# Substitutions in an antibody against a Cellvibrio AlpA family protein

The surface covered by this antibody Fv is largely helical, with small alanines and greasy leucines and valines set among polar side chains and lysines. It belongs to an AlpA family phage regulatory protein from an unclassified Cellvibrio, and the sequence may represent just one domain.

Target: MNLKVLRKPEVLATTGWSRSTLHVRIKENLFVPPISLGERAIGFLAHETDAVLAAMISGKSKEQIKALVASLVAQRKNEGATQ

Starting antibody: VH: QVQLVQSGAEVKKPGSSVKVSCKASGGDFEIYLRGWVRQAPGQGLEWVGSVFPFYDSTNYARKFQGRVTITADKSSNIAYMELTSLRFEDTAVYYCARVMPSLRTGDGYRTSQIADVWGQGTTVTVSS VL: QSALTQPPSASGSPGQSVTISCTGTYNDIGKIESVSWYQQHAGKVPKLMIFEFSKRASGVPDRFSGSKSGNTASLTVSGLQAEDEADYYCSSSTDENSVQVFGGGTKLTVL

Predicted structure:
């Protein structure tokens, strides 16, 4: 319900990934894409970051993580409509 | 193999409610959307709504807002659709589906929802 | 009235090709990024045939193909066989709250 936005450095710190790793995972739908905060500013939804990390920690396959990522992104329109 | 098994046929009076269940086999219940589609006799397919069990979030077609409730029980892998204030035009086969999301990167990270596994359907007849 | 327009019927003889169109309305124009096609034989449950405009679902013969041109998605069935006689529905998501919509359906008759 409440949306918390993380900036890229916070995501990298949370995941332990390099910038290039984060980019590759987003491109492969293994991590959630950023949201626009206006004028080239981007962020990441904290609850989506937590969901993907929990899936990785619990041992979900790459295909399961891609499905979760797509479902999370699909929910963004629904979350916007309820806010 | 993933299978969706729905509860049996129902005959209801106008003004009553119906609750249809959809049990999913397999271990991925919570990460896929669980959708509901209906088909009135001789008519086409009509989207009713969905639930995302991971967050228990719902999305209903505008036509059904206020009359439909879609829920999911993660412990039993059962999704439910309840439709209230039934009318004669609610007579239809109600299908549940697993919705396989698809994410296209690039132009705004567009998503689509693909019903790749369907239940056998539940006939709901509204008759006085 | 559906936001996705399909012809109500189509027909062809065995061995021919038939193309079924699915055209979006104003709200779906230029935003149809993932059209899916479903086959439904009489009295049966729908079956996913094509997704993301042109990708075949598992087990679907390659005589079923999908394409997109402008605001129109197309399903082409080549080498028509008697078992292809069914209703065909296109589907897409709306931009608002990710609600699915279906076209009105096309009854394909094999002559």
């Amino acid at each position: 319900m409440n949306l918390k936005v993380l900036r890229k450095p916070e995501v990298l710190a949370t995941t332990g990934w390099s910038r290039s790793t984060l980019h590759v995972r987003i491109k492969e739908n293994l991590f959630v894409p950023p949201i626009s905060l206006g004028e080239r500013a981007i962020g990441f939804l904290a609850h989506e970051t937590d969901a993907v990390l929990a899936a990785m920690i619990s041992g979900k396959s790459k295909e399961q993580i891609k499905a979760l990522v797509a479902s999370l992104v699909a929910q963004r329109k629904n979350e916007g409509a309820t806010q | 193999q993933v299978q969706l098994v729905q509860s049996g046929a129902e005959v209801k009076k106008p003004g009553s409610s119906v609750k249809v269940s959809c049990k999913a086999s397999g271990g991925d219940f919570e990460i896929y959307l669980r959708g509901w589609v209906r088909q009135a006799p001789g008519q086409g397919l009509e989207w009713v709504g969905s639930v995302f069990p991971f967050y228990d979030s719902t999305n209903y077609a505008r036509k059904f807002q206020g009359r439909v409730t879609i829920t999911a029980d993660k412990s039993s892998n059962i999704a439910y659709m309840e439709l209230t204030s039934l009318r004669f035009e609610d007579t239809a086969v109600y299908y549940c589906a697993r919705v396989m999301p698809s994410l296209r990167t690039g132009d705004g990270y567009r998503t689509s929802q693909i019903a790749d596994v369907w239940g056998q359907g539940t006939t709901v007849t509204v008759s006085s | 009235q559906s936001a996705l327009t399909q012809p109500p019927s189509a027909s062809g003889s065995p061995g021919q090709s038939v193309t079924i169109s699915c055209t979006g309305t104003y709200n779906d124009i230029g935003k149809i990024e993932s059209v899916s096609w479903y086959q439904q034989h009489a009295g049966k449950v729908p079956k996913l045939m094509i997704f993301e405009f042109s990708k075949r679902a598992s087990g679907v013969p390659d005589r079923f193909s999908g394409s997109k041109s402008g605001n129109t998605a197309s399903l082409t069935v080549s080498g028509l066989q008697a078992e292809d006689e069914a209703d065909y529905y296109c589907s897409s998501s709306t931009d608002e709250n990710s609600v699915q919509v279906f076209g009105g359906g096309t009854k394909l008759t094999v002559l």

All structures and binding effects here came from computation, and none was measured in the laboratory. H: marks the heavy chain and L: the light chain, each numbered sequentially, while target residues have no prefix.

At the start, CDR-H1 and CDR-H2 lay along the target from Q64 to Q75, CDR-H3 reached from A70 and V73 to N29 and P33, and CDR-L3 met A74 and K77. Each candidate was built on and compared with the working design, the best so far.

## H:E30D + H:S102T

Predicted binding was essentially unchanged by H:E30D + H:S102T. The shorter aspartate gave up the glutamate's salt bridge to K60, while threonine, like serine, only grazed A70. The bridge may have been worth little, as is common for exposed charge pairs. Neither substitution was kept.

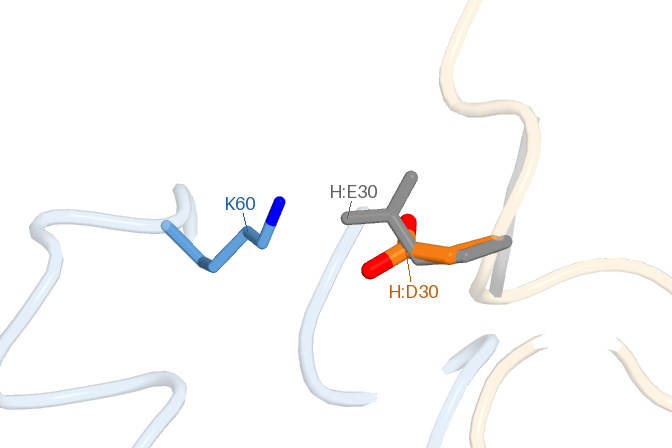
H:E30D is shown near K60, with the old side chain gray, the new one orange and target residues blue. Each close-up shows one of several predicted models, with close polar atoms joined by dashes; the text follows the consensus of the predictions, so the two can differ.

## H:L103A

H:L103A was predicted to impair binding and was dropped. The leucine in CDR-H3 had rested against N29, A70 and V73. The candidate could not be placed reliably on the target, but a methyl group was probably too small to cover that patch.

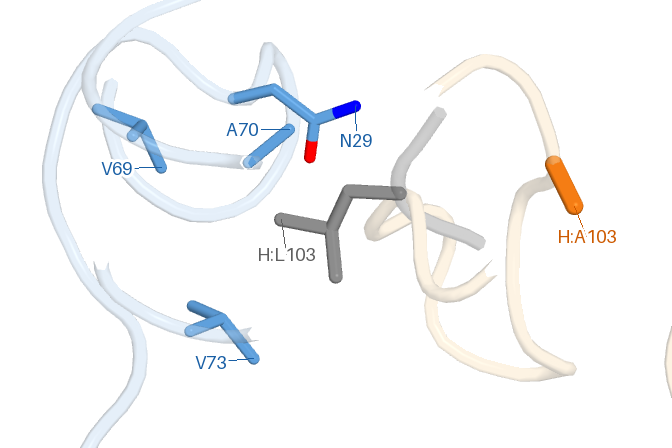
H:L103A is overlaid on the earlier design's pose, beside N29, V69, A70 and V73.

## H:I31V + H:F52A

With H:I31V + H:F52A, computed binding fell sharply, and the pair was discarded. H:I31 had packed against Q64 and L68 and hydrogen-bonded to S71 through its backbone, while H:F52 had covered S71 and Q75. No dependable pose emerged. Lost nonpolar bulk was a plausible cause, though the two effects could not be separated.

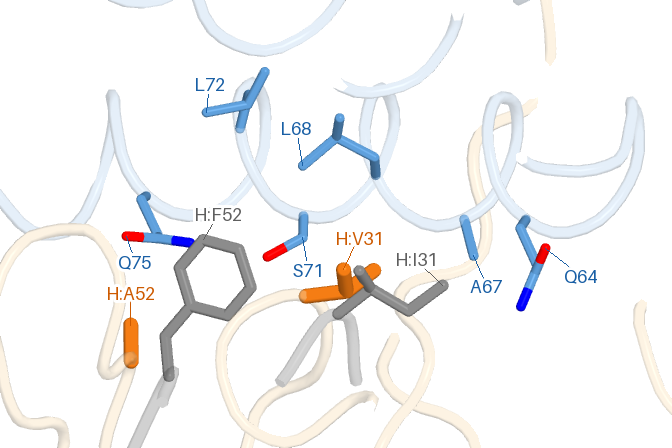
H:I31V + H:F52A is shown with Q64, A67, L68, S71, L72 and Q75.

## H:P101H + H:T105Q

H:P101H + H:T105Q was predicted to improve binding and became the working design. Histidine retained the proline's packing on A70 and S71, extended it to A74 and hydrogen-bonded to S71. Where threonine had only brushed K27 and N29, glutamine lay against K27 and hydrogen-bonded to N29 and the backbone of I26 and K27.

Together, these longer CDR-H3 side chains apparently outweighed the loss of the H:E30 salt bridge and the H:I31 backbone bond to S71.

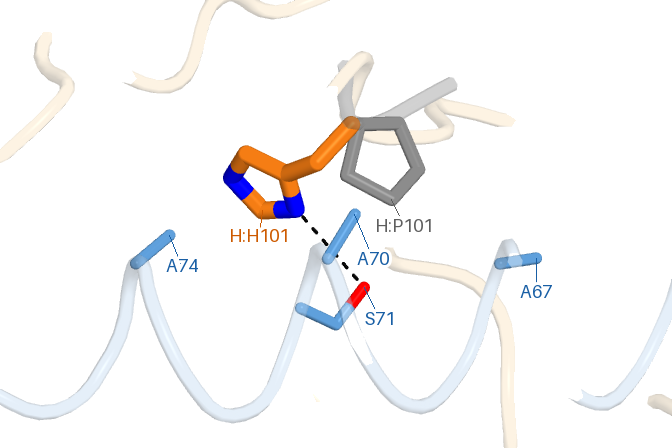
H:P101H is shown with A67, A70, S71 and A74.

## H:Q105T + H:S112T

The candidate carrying H:Q105T + H:S112T was inferior by the score and was set aside. Restoring threonine removed the glutamine's hydrogen bonds, leaving only faint contact with K27 and N29. H:112 had no stable target contact in either form, so the shorter reach of H:T105 was the likelier cause.

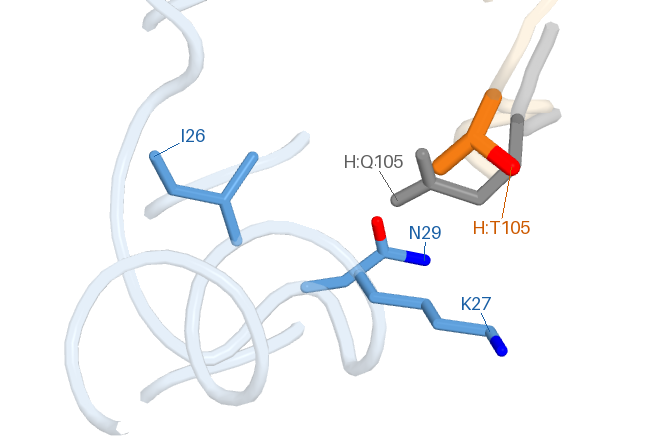
H:Q105T is shown with I26, K27 and N29.

## H:Y32S

Computed binding went down with H:Y32S, so tyrosine stayed. Its ring had lain on A67, whereas serine made no lasting contact. The ring may have shielded the alanine or helped shape CDR-H1.

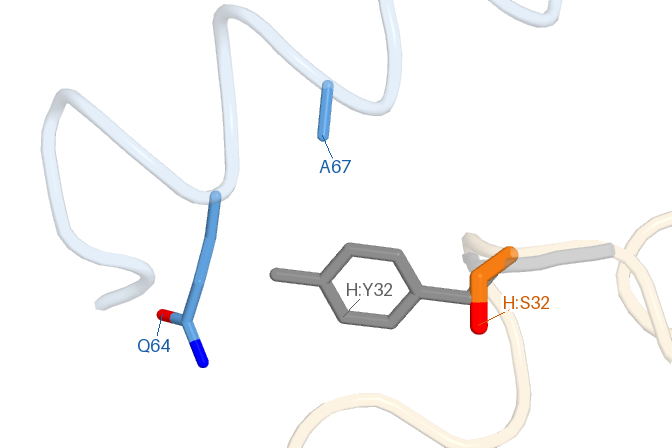
H:Y32S is shown with Q64 and A67.

## H:R34I + H:Q105T

H:R34I + H:Q105T reduced predicted binding and was not retained. H:34 had no steady hold on the target before or after. H:T105 merely skimmed N29, and a backbone hydrogen bond that H:L103 had been making to N29 also disappeared. This again suggested that glutamine helped anchor the loop, although an indirect effect of H:R34I remained possible.

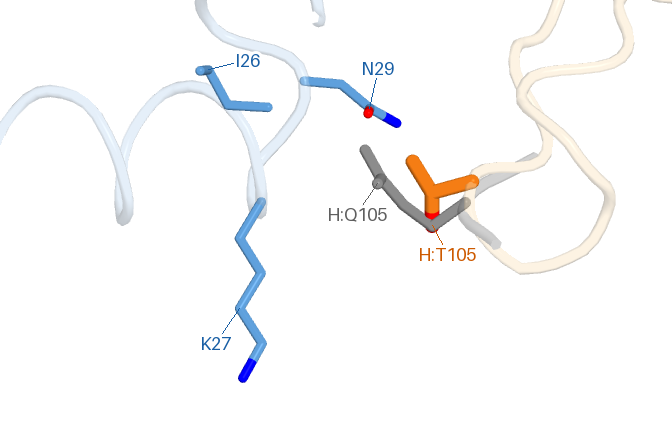
H:Q105T is shown beside I26, K27 and N29.

## H:T58L + H:L103Y

For H:T58L + H:L103Y, predicted binding was reduced, and the working design stood. Tyrosine covered N29, A70 and V73 as leucine had, with a different hydrogen bond to N29 replacing the backbone one. H:58 stayed clear of the target, but H:F52 lost its packing on Q75. Either substitution could have disturbed the fit.

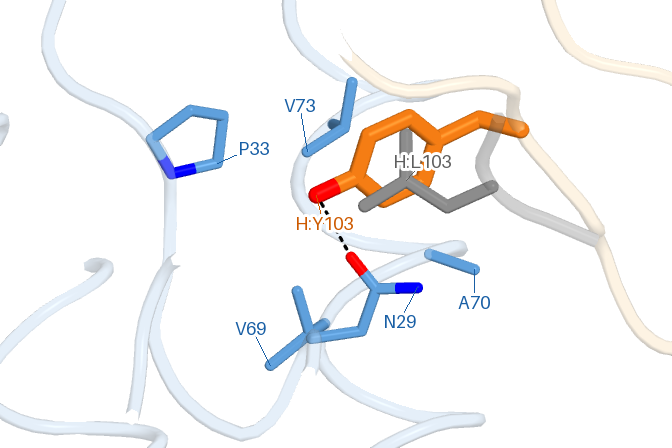
H:L103Y is shown with N29, P33, V69, A70 and V73.

## H:Y55L

H:Y55L was superior by the score and was carried forward. In the working design, this CDR-H2 tyrosine had packed against M1, H47 and L72 and hydrogen-bonded to H47. Leucine gave up M1 and H47 and settled on L72 and Q75. A compact aliphatic side chain may have suited the helix well enough to offset the lost bond.

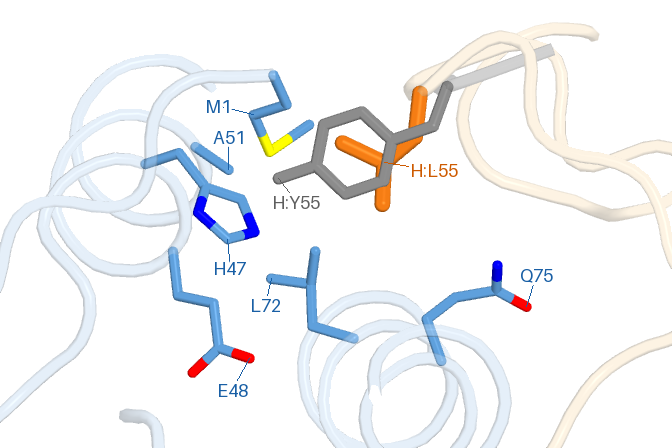
H:Y55L is shown with M1, H47, E48, A51, L72 and Q75.

## H:F54L

Computed binding went up with H:F54L, which joined the working design. Phenylalanine had packed against A51 and L68, which leucine scarcely reached. Meanwhile H:I31 gained packing on K60, and H:Y32 left A67. Removing the ring may have let the loops reseat, but the contacts did not clearly explain the gain.

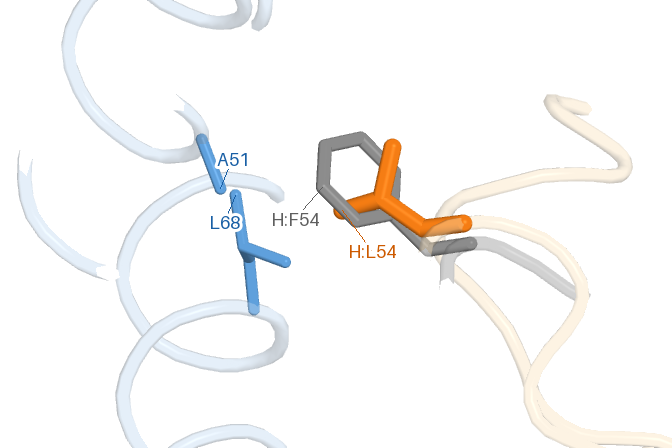
H:F54L is shown with A51 and L68.

## L:S93Y + L:E96R

L:S93Y + L:E96R left predicted binding about level and was not adopted. These CDR-L3 positions had lacked stable contacts, and the larger replacements only grazed A74 and K77, respectively. H:Y32 regained A67, while H:L103 lost its backbone bond to N29 and H:Q105 its packing on K27.

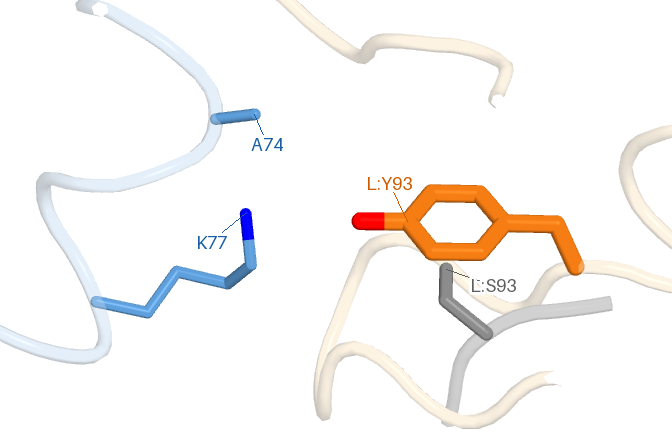
L:S93Y is shown with A74 and K77.

## H:H101Y + L:S98N

The score hardly distinguished H:H101Y + L:S98N from the working design, which stayed. Tyrosine preserved the packing on A70, S71 and A74 without the hydrogen bond to S71. Asparagine bonded to the backbone of A74, which serine had only brushed, and H:S57 lost its hydrogen bond to Q75.

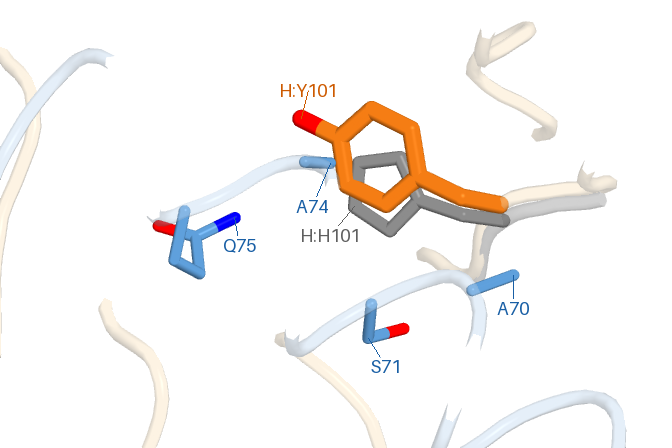
H:H101Y is shown with A70, S71, A74 and Q75.

## L:D95F

Predicted binding held steady with L:D95F, and it was not kept. The aspartate, originally salt-bridged to K77, had only marginal contact by this stage, so there was probably little to lose. Phenylalanine found no stable partner, and the bond from H:S57 to Q75 was again absent.

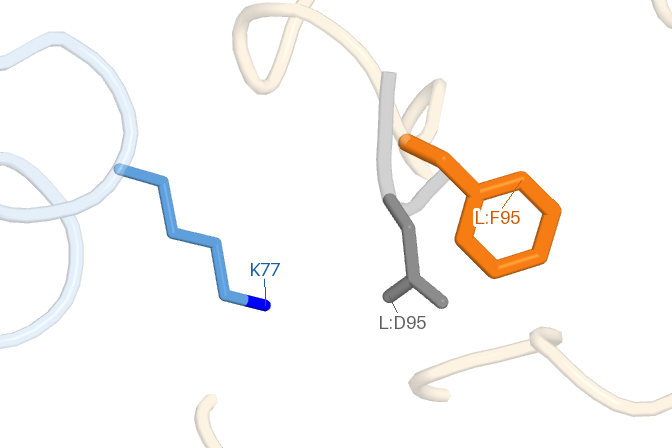
L:D95F is shown with K77.

## L:V99I

L:V99I made no appreciable difference to computed binding and was left out. Neither side chain engaged the target steadily, so the extra carbon presumably had nothing to cover.

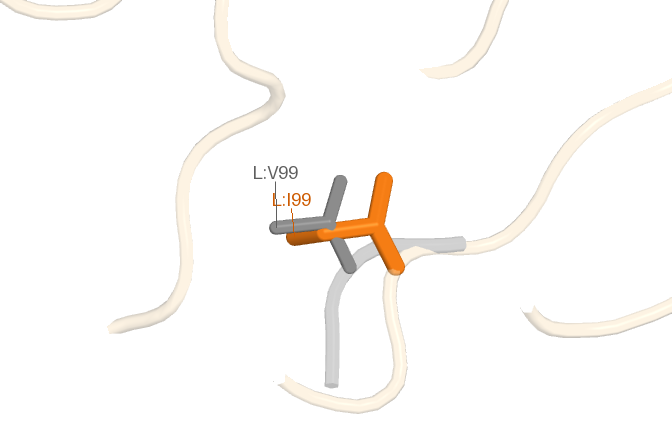
L:V99I is shown with no target residue close enough to draw.

## L:D95F + L:E96R

Combining L:D95F + L:E96R also left predicted binding about the same, and neither was retained. Phenylalanine lost the aspartate's faint contact with K77, and arginine just reached A81 where glutamate had made no stable contact. Both acidic residues therefore seemed dispensable, despite the nearby lysine.

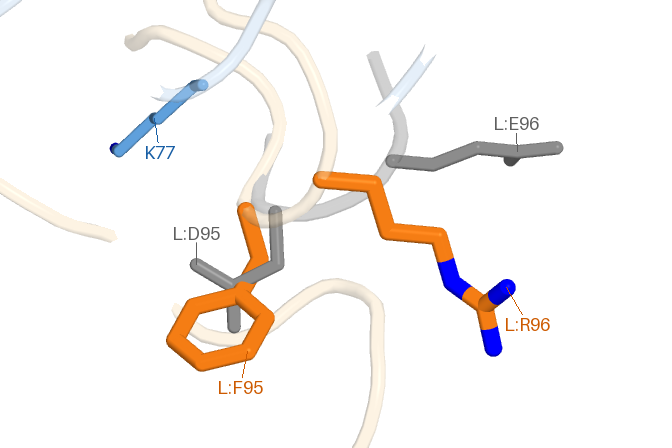
L:D95F + L:E96R is shown with K77.

## H:H101Y

On its own, H:H101Y scored much like the working design, so histidine remained. Tyrosine again covered A70, S71 and A74, while the hydrogen bond to S71 and that from H:S57 to Q75 were lost. This suggested that a ring on the helix mattered more than those bonds.

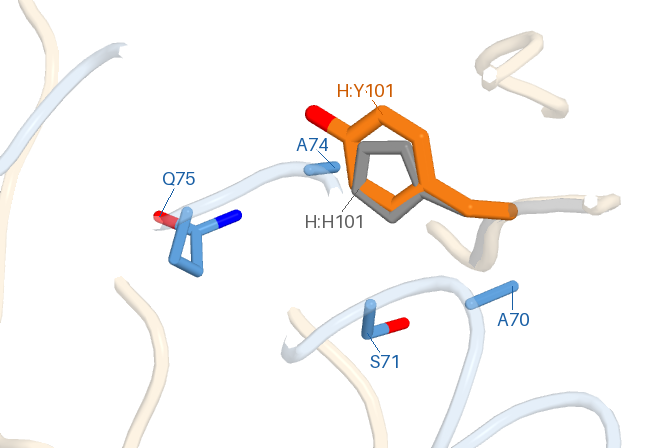
H:H101Y is shown beside A70, S71, A74 and Q75.

## The resulting design

The best design carried H:F54L + H:Y55L + H:P101H + H:T105Q. Its predicted binding was far better than that of the starting antibody, and its interface was modelled with confidence.

Final antibody: VH: QVQLVQSGAEVKKPGSSVKVSCKASGGDFEIYLRGWVRQAPGQGLEWVGSVFPLLDSTNYARKFQGRVTITADKSSNIAYMELTSLRFEDTAVYYCARVMHSLRQGDGYRTSQIADVWGQGTTVTVSS VL: QSALTQPPSASGSPGQSVTISCTGTYNDIGKIESVSWYQQHAGKVPKLMIFEFSKRASGVPDRFSGSKSGNTASLTVSGLQAEDEADYYCSSSTDENSVQVFGGGTKLTVL

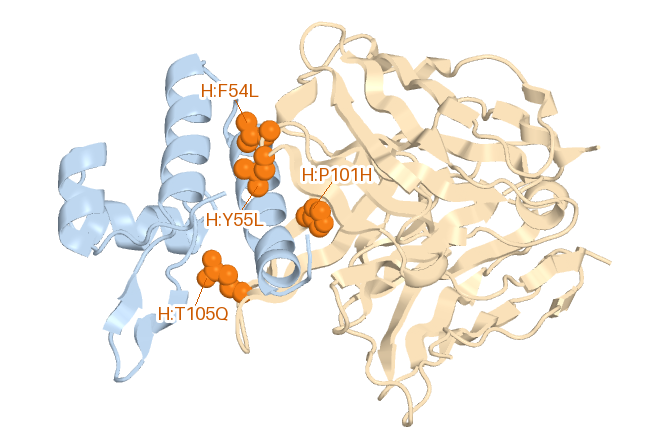
The final complex is shown with the target pale blue, the antibody pale orange and the side chains that differ from the start as orange spheres.

## What the target wants from a binder

The predictions favored heavy-chain coverage of the helical face from Q64 to Q75. That meant a ring at H:101, histidine or tyrosine, over A70, S71 and A74, and leucine at H:103 against N29, A70 and V73. H:I31 and H:F52 supplied nonpolar bulk on the same helix, and leucine was preferred to the original aromatics at H:54 and H:55. Around I26, K27 and N29, the predictions pointed to a long hydrogen-bonding side chain, glutamine at H:105, although it was never tested alone.

They argued against shrinking H:L103 or H:Y32, trimming H:I31 and H:F52 together, or returning H:105 to threonine. H:D28 and L:E33 formed salt bridges with K60 and K77 in the final model but were never varied. The CDR-L3 substitutions tried, including the charge changes near K77, offered no predicted gain.